# Side-chain replacements in a minibinder against a bacterial ankyrin domain protein

The target was a bacterial ankyrin domain protein: MVKEIDYDLLIAIEESDVRKFQIALEKGANINGIVSEEYKKYGDFESSCGFTFLAVAAEMALYEIINAHHDKKGFDKEEYEKEYSDAFEIFNTLKALKPNENQEGCTSAKICIEGIAQTREMELYDDPYCYGYDEFDEEMSEDEWISEDPAIEYLKSFKFE

The starting binder was a 78-residue minibinder with three helices: SEKRRELIQYAKEVVERALENIDPEENPEVYSILEEALEALTEMLEKNEKIGDPNVSRLLHKAIALAADIEFRRRAAQ

Computed backbone of the complex, before any changes:
Amino acid sequence: MVKEIDYDLLIAIEESDVRKFQIALEKGANINGIVSEEYKKYGDFESSCGFTFLAVAAEMALYEIINAHHDKKGFDKEEYEKEYSDAFEIFNTLKALKPNENQEGCTSAKICIEGIAQTREMELYDDPYCYGYDEFDEEMSEDEWISEDPAIEYLKSFKFE
Amino acid sequence: SEKRRELIQYAKEVVERALENIDPEENPEVYSILEEALEALTEMLEKNEKIGDPNVSRLLHKAIALAADIEFRRRAAQ
């Protein structure tokens, strides 16, 4: 049975609203929440049913990487993290609380991040000039260039216990 | 490119298998996401169109994650 405070936590994650996130945690929201249609009784939401709340937080922090253009010097993770700092604060805080990512019928944050990386791979092959062309090695093959994409390597660096 | 087509075709196959293994009456919203993604992947193959649209990108990453989890659960149940 879902509670209104759990819906409040989900919405705080979706909005990257650190203050609402902290308030929901202080009120005892369920960090092991799984997005479901039951939350519709409290209001609208856009997150995918089946995602854990940590997966939603990972999505909000990282999904913009799919279409991130990087210049000749590659993806700049420090600038990215600064631009999405509230989403990262929520994601890192929730991850540190060690929610249960092995529940039945749920999609974990790890799987969510893998999906983001796979989608970016498709984008890179679509137009390498726009999404990750590396001008310092103009003879690099399409496969070599994409296998060295720093944004995909960044996504793969996230570890889950 | 040929690699792009291979990646899209693989994603399409994963989504198709997930749709075969999910009950639309039990999981209607997940089913709808997977159906919408299948339609988008099919159009990308037929029209050779760029993903380009952030809404399509957001749909695809969600569908790929959901489909992978459904396949994992199916194999674990065998």

In the starting model, binder helix 3 lay across target F51, E59, Y63, I66, I111, I116 and T119. Helix 1 and the loop before helix 3 met the target's acidic stretch from E121 to D127, while helix 2 reached target E37 and C49.

All structures and changes in binding described here were computed, not measured. Each design was built on the running best and ranked against it.

## S57H

Histidine replaced binder S57, a helix 3 residue that rested against target I66 and hydrogen-bonded to N67 and E123. Predicted affinity diminished relative to the starting design, which remained the running best.

The variant could not be placed reliably on the target, so its contacts were unknown. An imidazole ring may have been too bulky for a spot that accommodated a small hydroxyl.

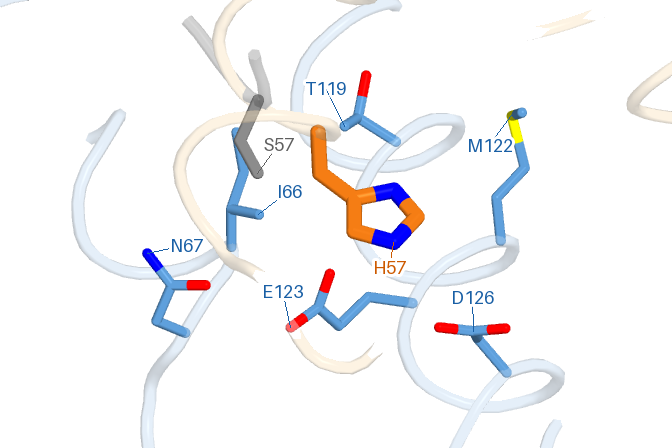
S57H near target I66, N67 and E123, with the old side chain gray, the new one orange and target residues blue. In every panel, a dashed line is a polar contact in that particular model; the discussion ignores those that don't recur across predictions.

## E29S

Binder E29, on helix 2, became serine. The glutamate had touched target C49 and E37, bringing two carboxylates close together. Computed affinity improved greatly, and this design became the running best.

S29 hydrogen-bonded to target E37, and binder D69 gained a hydrogen bond to target T107. The likeliest explanation was relief of charge repulsion, with a neutral hydroxyl now facing the target's acid.

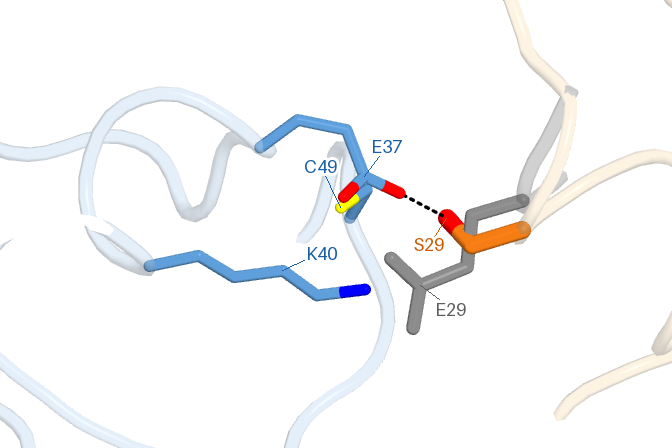
E29S beside target E37, K40 and C49.

## I8W and L66Y

This design put tryptophan at binder I8, which grazed target M122 from helix 1, and tyrosine at L66, which lay against target F51 from helix 3. The pair was predicted to leave the binder less able to bind, and neither was kept.

W8 only brushed target M122 and D126. Y66 retained F51 and hydrogen-bonded to the target's C49 backbone, but among other shifts, binder S29 lost its bond to E37 and V30 lost C49. The tyrosine may have displaced helix 2, although its effect could not be separated from the tryptophan's.

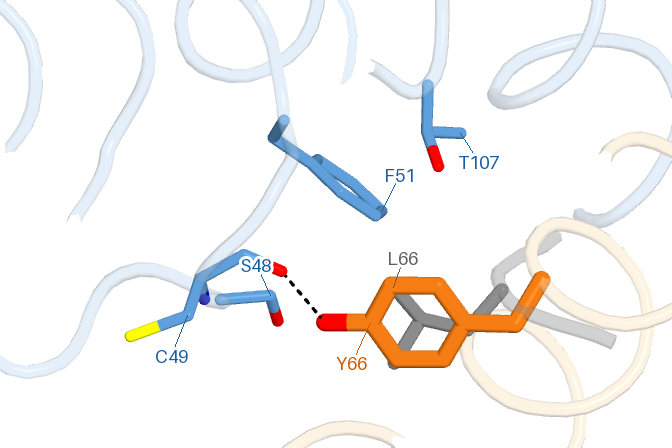
L66Y among target S48, C49, F51 and T107.

## R58V

Valine replaced binder R58 on helix 3, which in the running best formed a salt bridge with target E59 and leaned on Y63. Following the replacement, the modelled complex was less stable, so arginine stayed.

V58 still touched Y63 but could not pair with E59, suggesting that nonpolar contact alone did not make up for the charge.

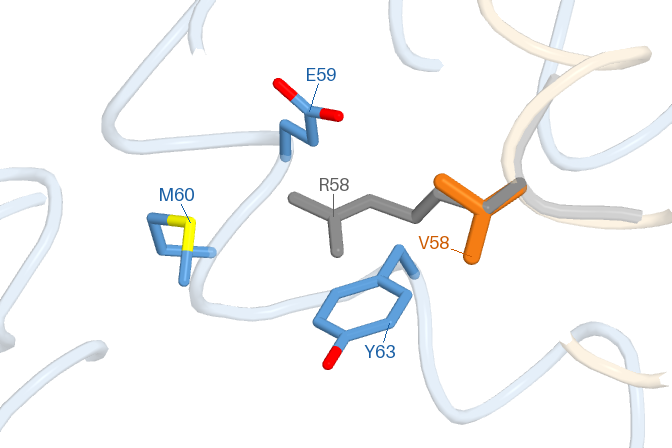
R58V with target E59, M60 and Y63.

## I64A

Binder I64, which sat against target Q118 from helix 3, was shortened to alanine. Predicted affinity fell below that of the running best, and isoleucine was retained.

A64 scarcely reached target G115 and Q118, and binder K50 lost its packing against target D127. Trimming the branched side chain probably left an underfilled space between the helices.

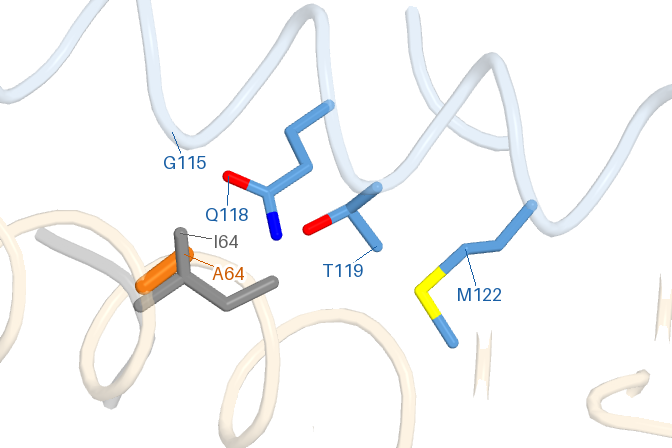
I64A opposite target G115, Q118, T119 and M122.

## R4E

On helix 1, binder R4 lay against target D126 and formed a salt bridge with it. It was replaced by glutamate. Computed affinity worsened sharply, and the design was set aside.

E4 touched target Y125 and D126, placing acid beside acid. Farther away, binder K62 lost its salt bridge to target E59, and D69 its hydrogen bond to target T107. Turning an attraction into a repulsion plausibly unsettled the wider interface.

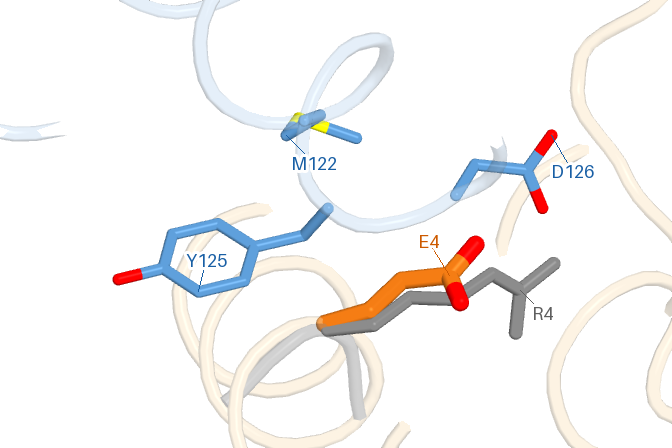
R4E near target M122, Y125 and D126.

## I51V

Valine replaced binder I51, a loop residue that contacted target M122 and E123 and hydrogen-bonded to D126 through its backbone. The variant was expected to bind about as well, and the running best stood.

V51 preserved all of those interactions, which may explain why losing a carbon mattered little. Binder K50 let go of target D127, and S57 lost its bond to target E123, without evident cost.

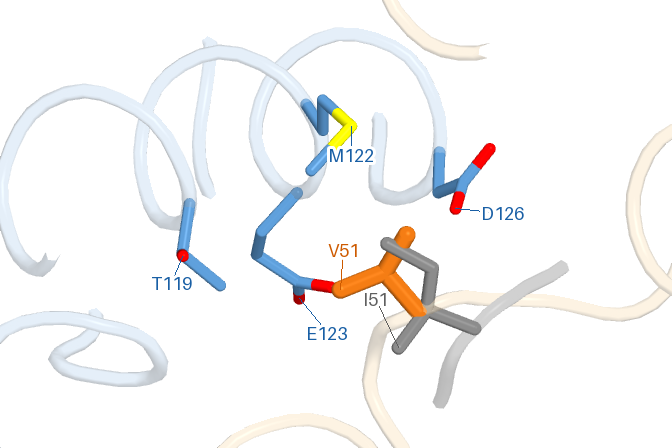
I51V alongside target M122, E123 and D126.

## V14L and L66H

Binder V14, on helix 1 and without consistent target contact, became leucine, while L66, against target F51, became histidine. With both replacements the complex was predicted to be more stable, and both were carried forward.

H66 kept the F51 contact and added hydrogen bonds to target S48 and T107. L14 still had no consistent contact, and binder V30 lost target C49. Histidine seemed to suit this partly polar patch, reaching partners that the longer tyrosine had not. However, L14 might have helped within the binder's fold, and neither replacement was tested alone.

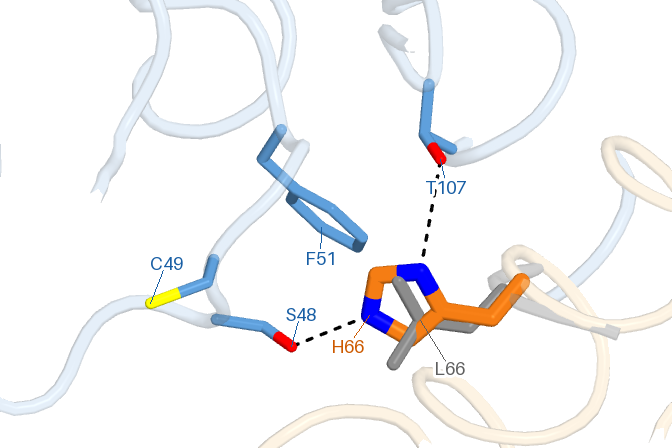
L66H among target S48, C49, F51 and T107.

## Y10A

Alanine replaced binder Y10, a helix 1 residue that only skimmed target Q118. Predicted affinity was essentially retained, and the running best did not change.

A10 made no persistent contact with the target. Despite its size, the aromatic ring had apparently contributed little to the interface.

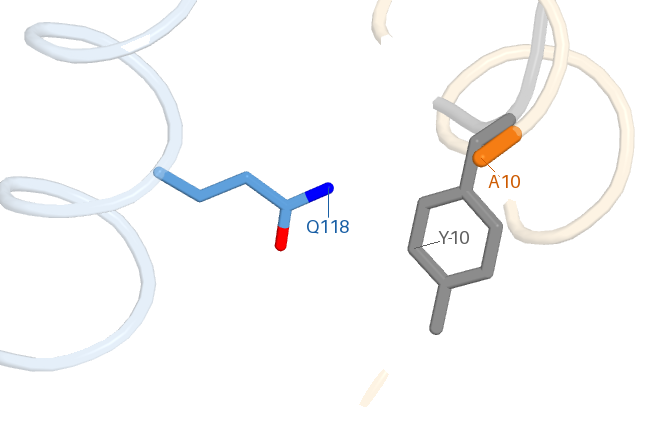
Y10A near target Q118.

## A65R

Binder A65, on helix 3 against target F51 and I111, became arginine. Computed affinity dropped steeply, so alanine was kept.

No dependable bound arrangement emerged from which to read new contacts. Judging from the earlier structure, a long, charged side chain probably had no room between the hydrophobic neighbours of the alanine methyl.

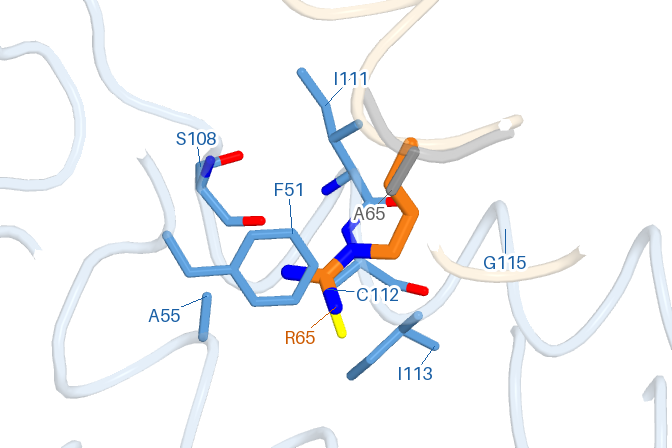
A65R laid onto the earlier design's pose, with target F51, A55, I111 and C112.

## K3E and R73I

Glutamate replaced binder K3, which touched target Y125 from helix 1. Isoleucine replaced R73, which hydrogen-bonded from helix 3 to the target backbone at Q103 and C106. The resulting binder was predicted to be less able to bind and was not taken forward.

E3 kept Y125 but sat close to target D143, I73 made no lasting contact, and binder L7 lost target M122. Either the new repulsion or the missing backbone bonds could have accounted for the decline.

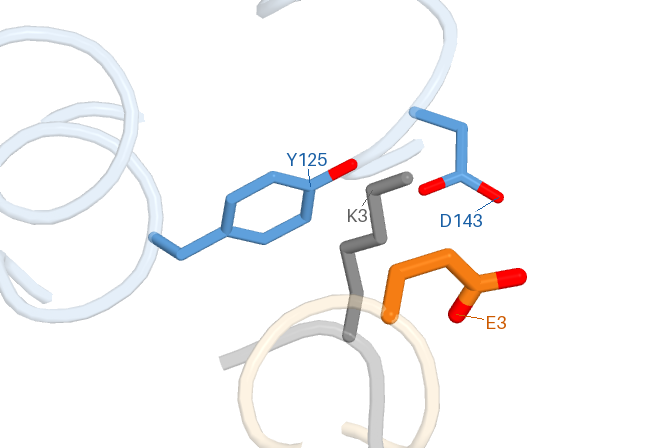
K3E beside target Y125 and D143.

## A68I

Binder A68, on helix 3 and just within reach of target I111, was enlarged to isoleucine. Following this replacement, the modelled complex was more stable, and the design became the running best.

I68 settled against target I111 and E114, and binder A11 gained contact with target M122. The added hydrocarbon probably filled space that alanine had left open.

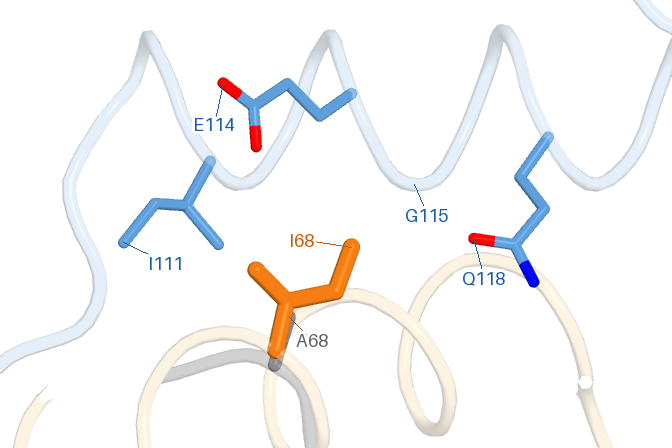
A68I facing target I111, E114, G115 and Q118.

## H61W

Tryptophan replaced binder H61 on helix 3. The histidine had contacted target E59, I66, I116 and T119, hydrogen-bonding to E59 through its side chain and to T119 through its backbone. Predicted affinity diminished, and histidine stayed.

W61 additionally reached target F51, Y63 and C112 but made neither hydrogen bond. Binder S1, A11 and I64 also lost contacts. Broader packing apparently did not compensate for well-placed polar interactions.

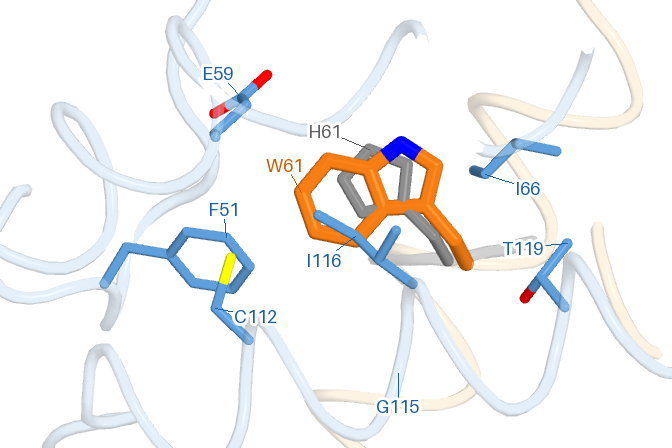
H61W surrounded by target F51, E59, I66, I116 and T119.

## K50E and H61R

Binder K50, a loop residue touching target D126 and salt-bridged to D127, became glutamate. H61, hydrogen-bonded to target E59 and T119, became arginine. Computed affinity worsened, and both replacements were dropped.

E50 retained only D126. R61 formed a salt bridge with E59 but lacked the backbone bond to T119, while binder R58 lost both E59 and Y63. The two arginines may have competed for one carboxylate, outweighing hydrogen bonds gained by binder S29 and S57. The acid at position 50 could also have contributed.

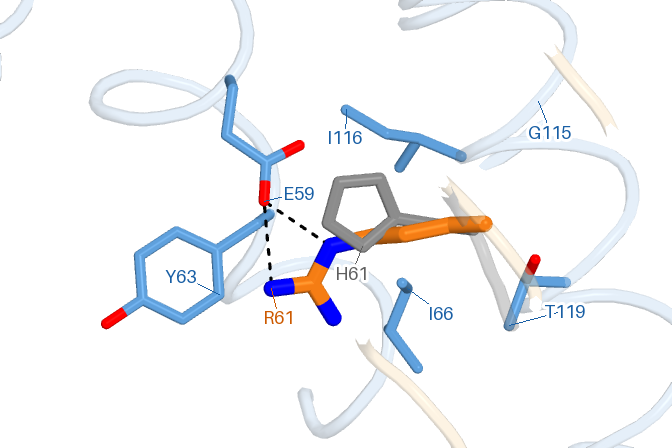
H61R with target E59, Y63, I66, I116 and T119.

## G52D and I68R

Aspartate replaced binder G52, in the loop and marginally contacting target E123 and D126. Arginine replaced I68, which lay against target I111 and E114. The variant was predicted to be about as able to bind, so the running best remained.

D52 only grazed E123. R68 gave up I111 but formed a salt bridge with E114 and a hydrogen bond to target Q118. Polar gains may have balanced the lost hydrophobic contact, although the paired replacement left that uncertain.

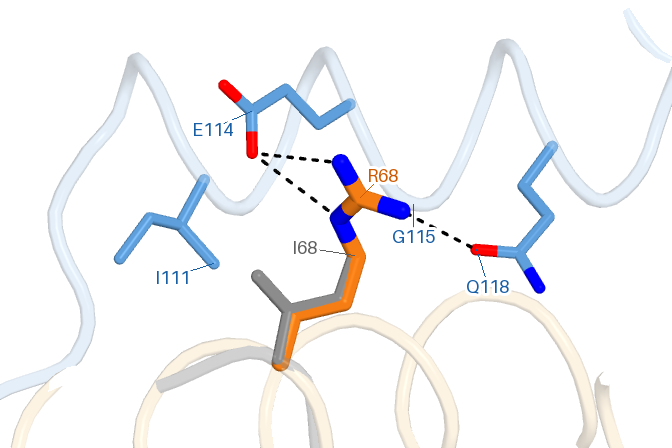
I68R facing target I111, E114, G115 and Q118.

## K50V

Binder K50, with its contact to target D126 and salt bridge to D127, became valine. The modelled complex was about equally stable, and lysine was kept.

V50 touched only D126, and binder A11 lost target M122. The D127 salt bridge therefore seemed dispensable. Its loss alone probably did not explain the K50E and H61R result, leaving the arginine or the added negative charge as likelier causes.

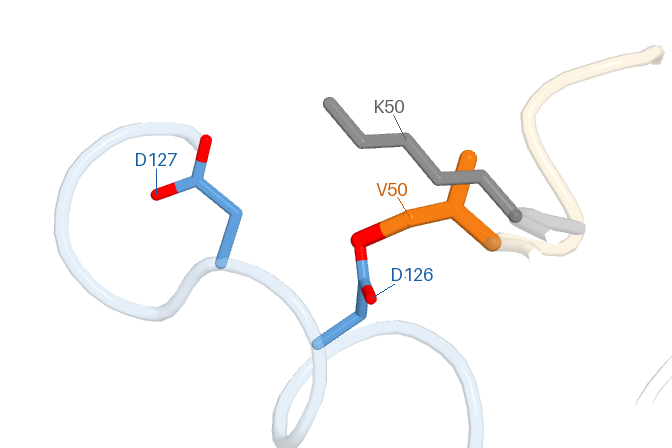
K50V beside target D126 and D127.

## What the target wanted from a binder

The best design of the series carried V14L, E29S, L66H and A68I: SEKRRELIQYAKELVERALENIDPEENPSVYSILEEALEALTEMLEKNEKIGDPNVSRLLHKAIAHAIDIEFRRRAAQ

It was predicted to bind far better than the start, and its interface was modelled with confidence.

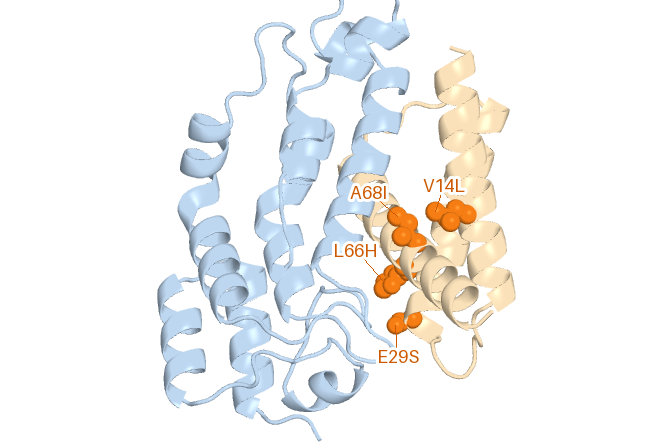
The whole final complex, with the target pale blue, the binder pale orange and the side chains that differ from the start as orange spheres.

Binder helix 3 carried most of the interface. There the predictions favored arginine at 58 and histidine at 61, both engaging target E59, and small residues at 57 and 65. Positions 64 and 68 needed more bulk than alanine: isoleucine suited both, and arginine at 68 was tolerated alongside G52D. Histidine at 66, tested only with L14, combined contact to target F51 with hydrogen bonds, while binder R73 held the target backbone.

Elsewhere, the predictions favored a positive charge at binder position 4 opposite target D126, and a neutral serine at 29. The serine's hydrogen bond to target E37 was absent from the final model, suggesting that removing the acid mattered most. Binder L7, A11 and I51 supplied nonpolar contact around target M122, and positions 10, 50 and 51 tolerated smaller side chains. Above all, the predictions argued against placing acids beside this target's carboxylates, crowding positions 57 and 65, or trading the hydrogen bonds of H61 for bulk.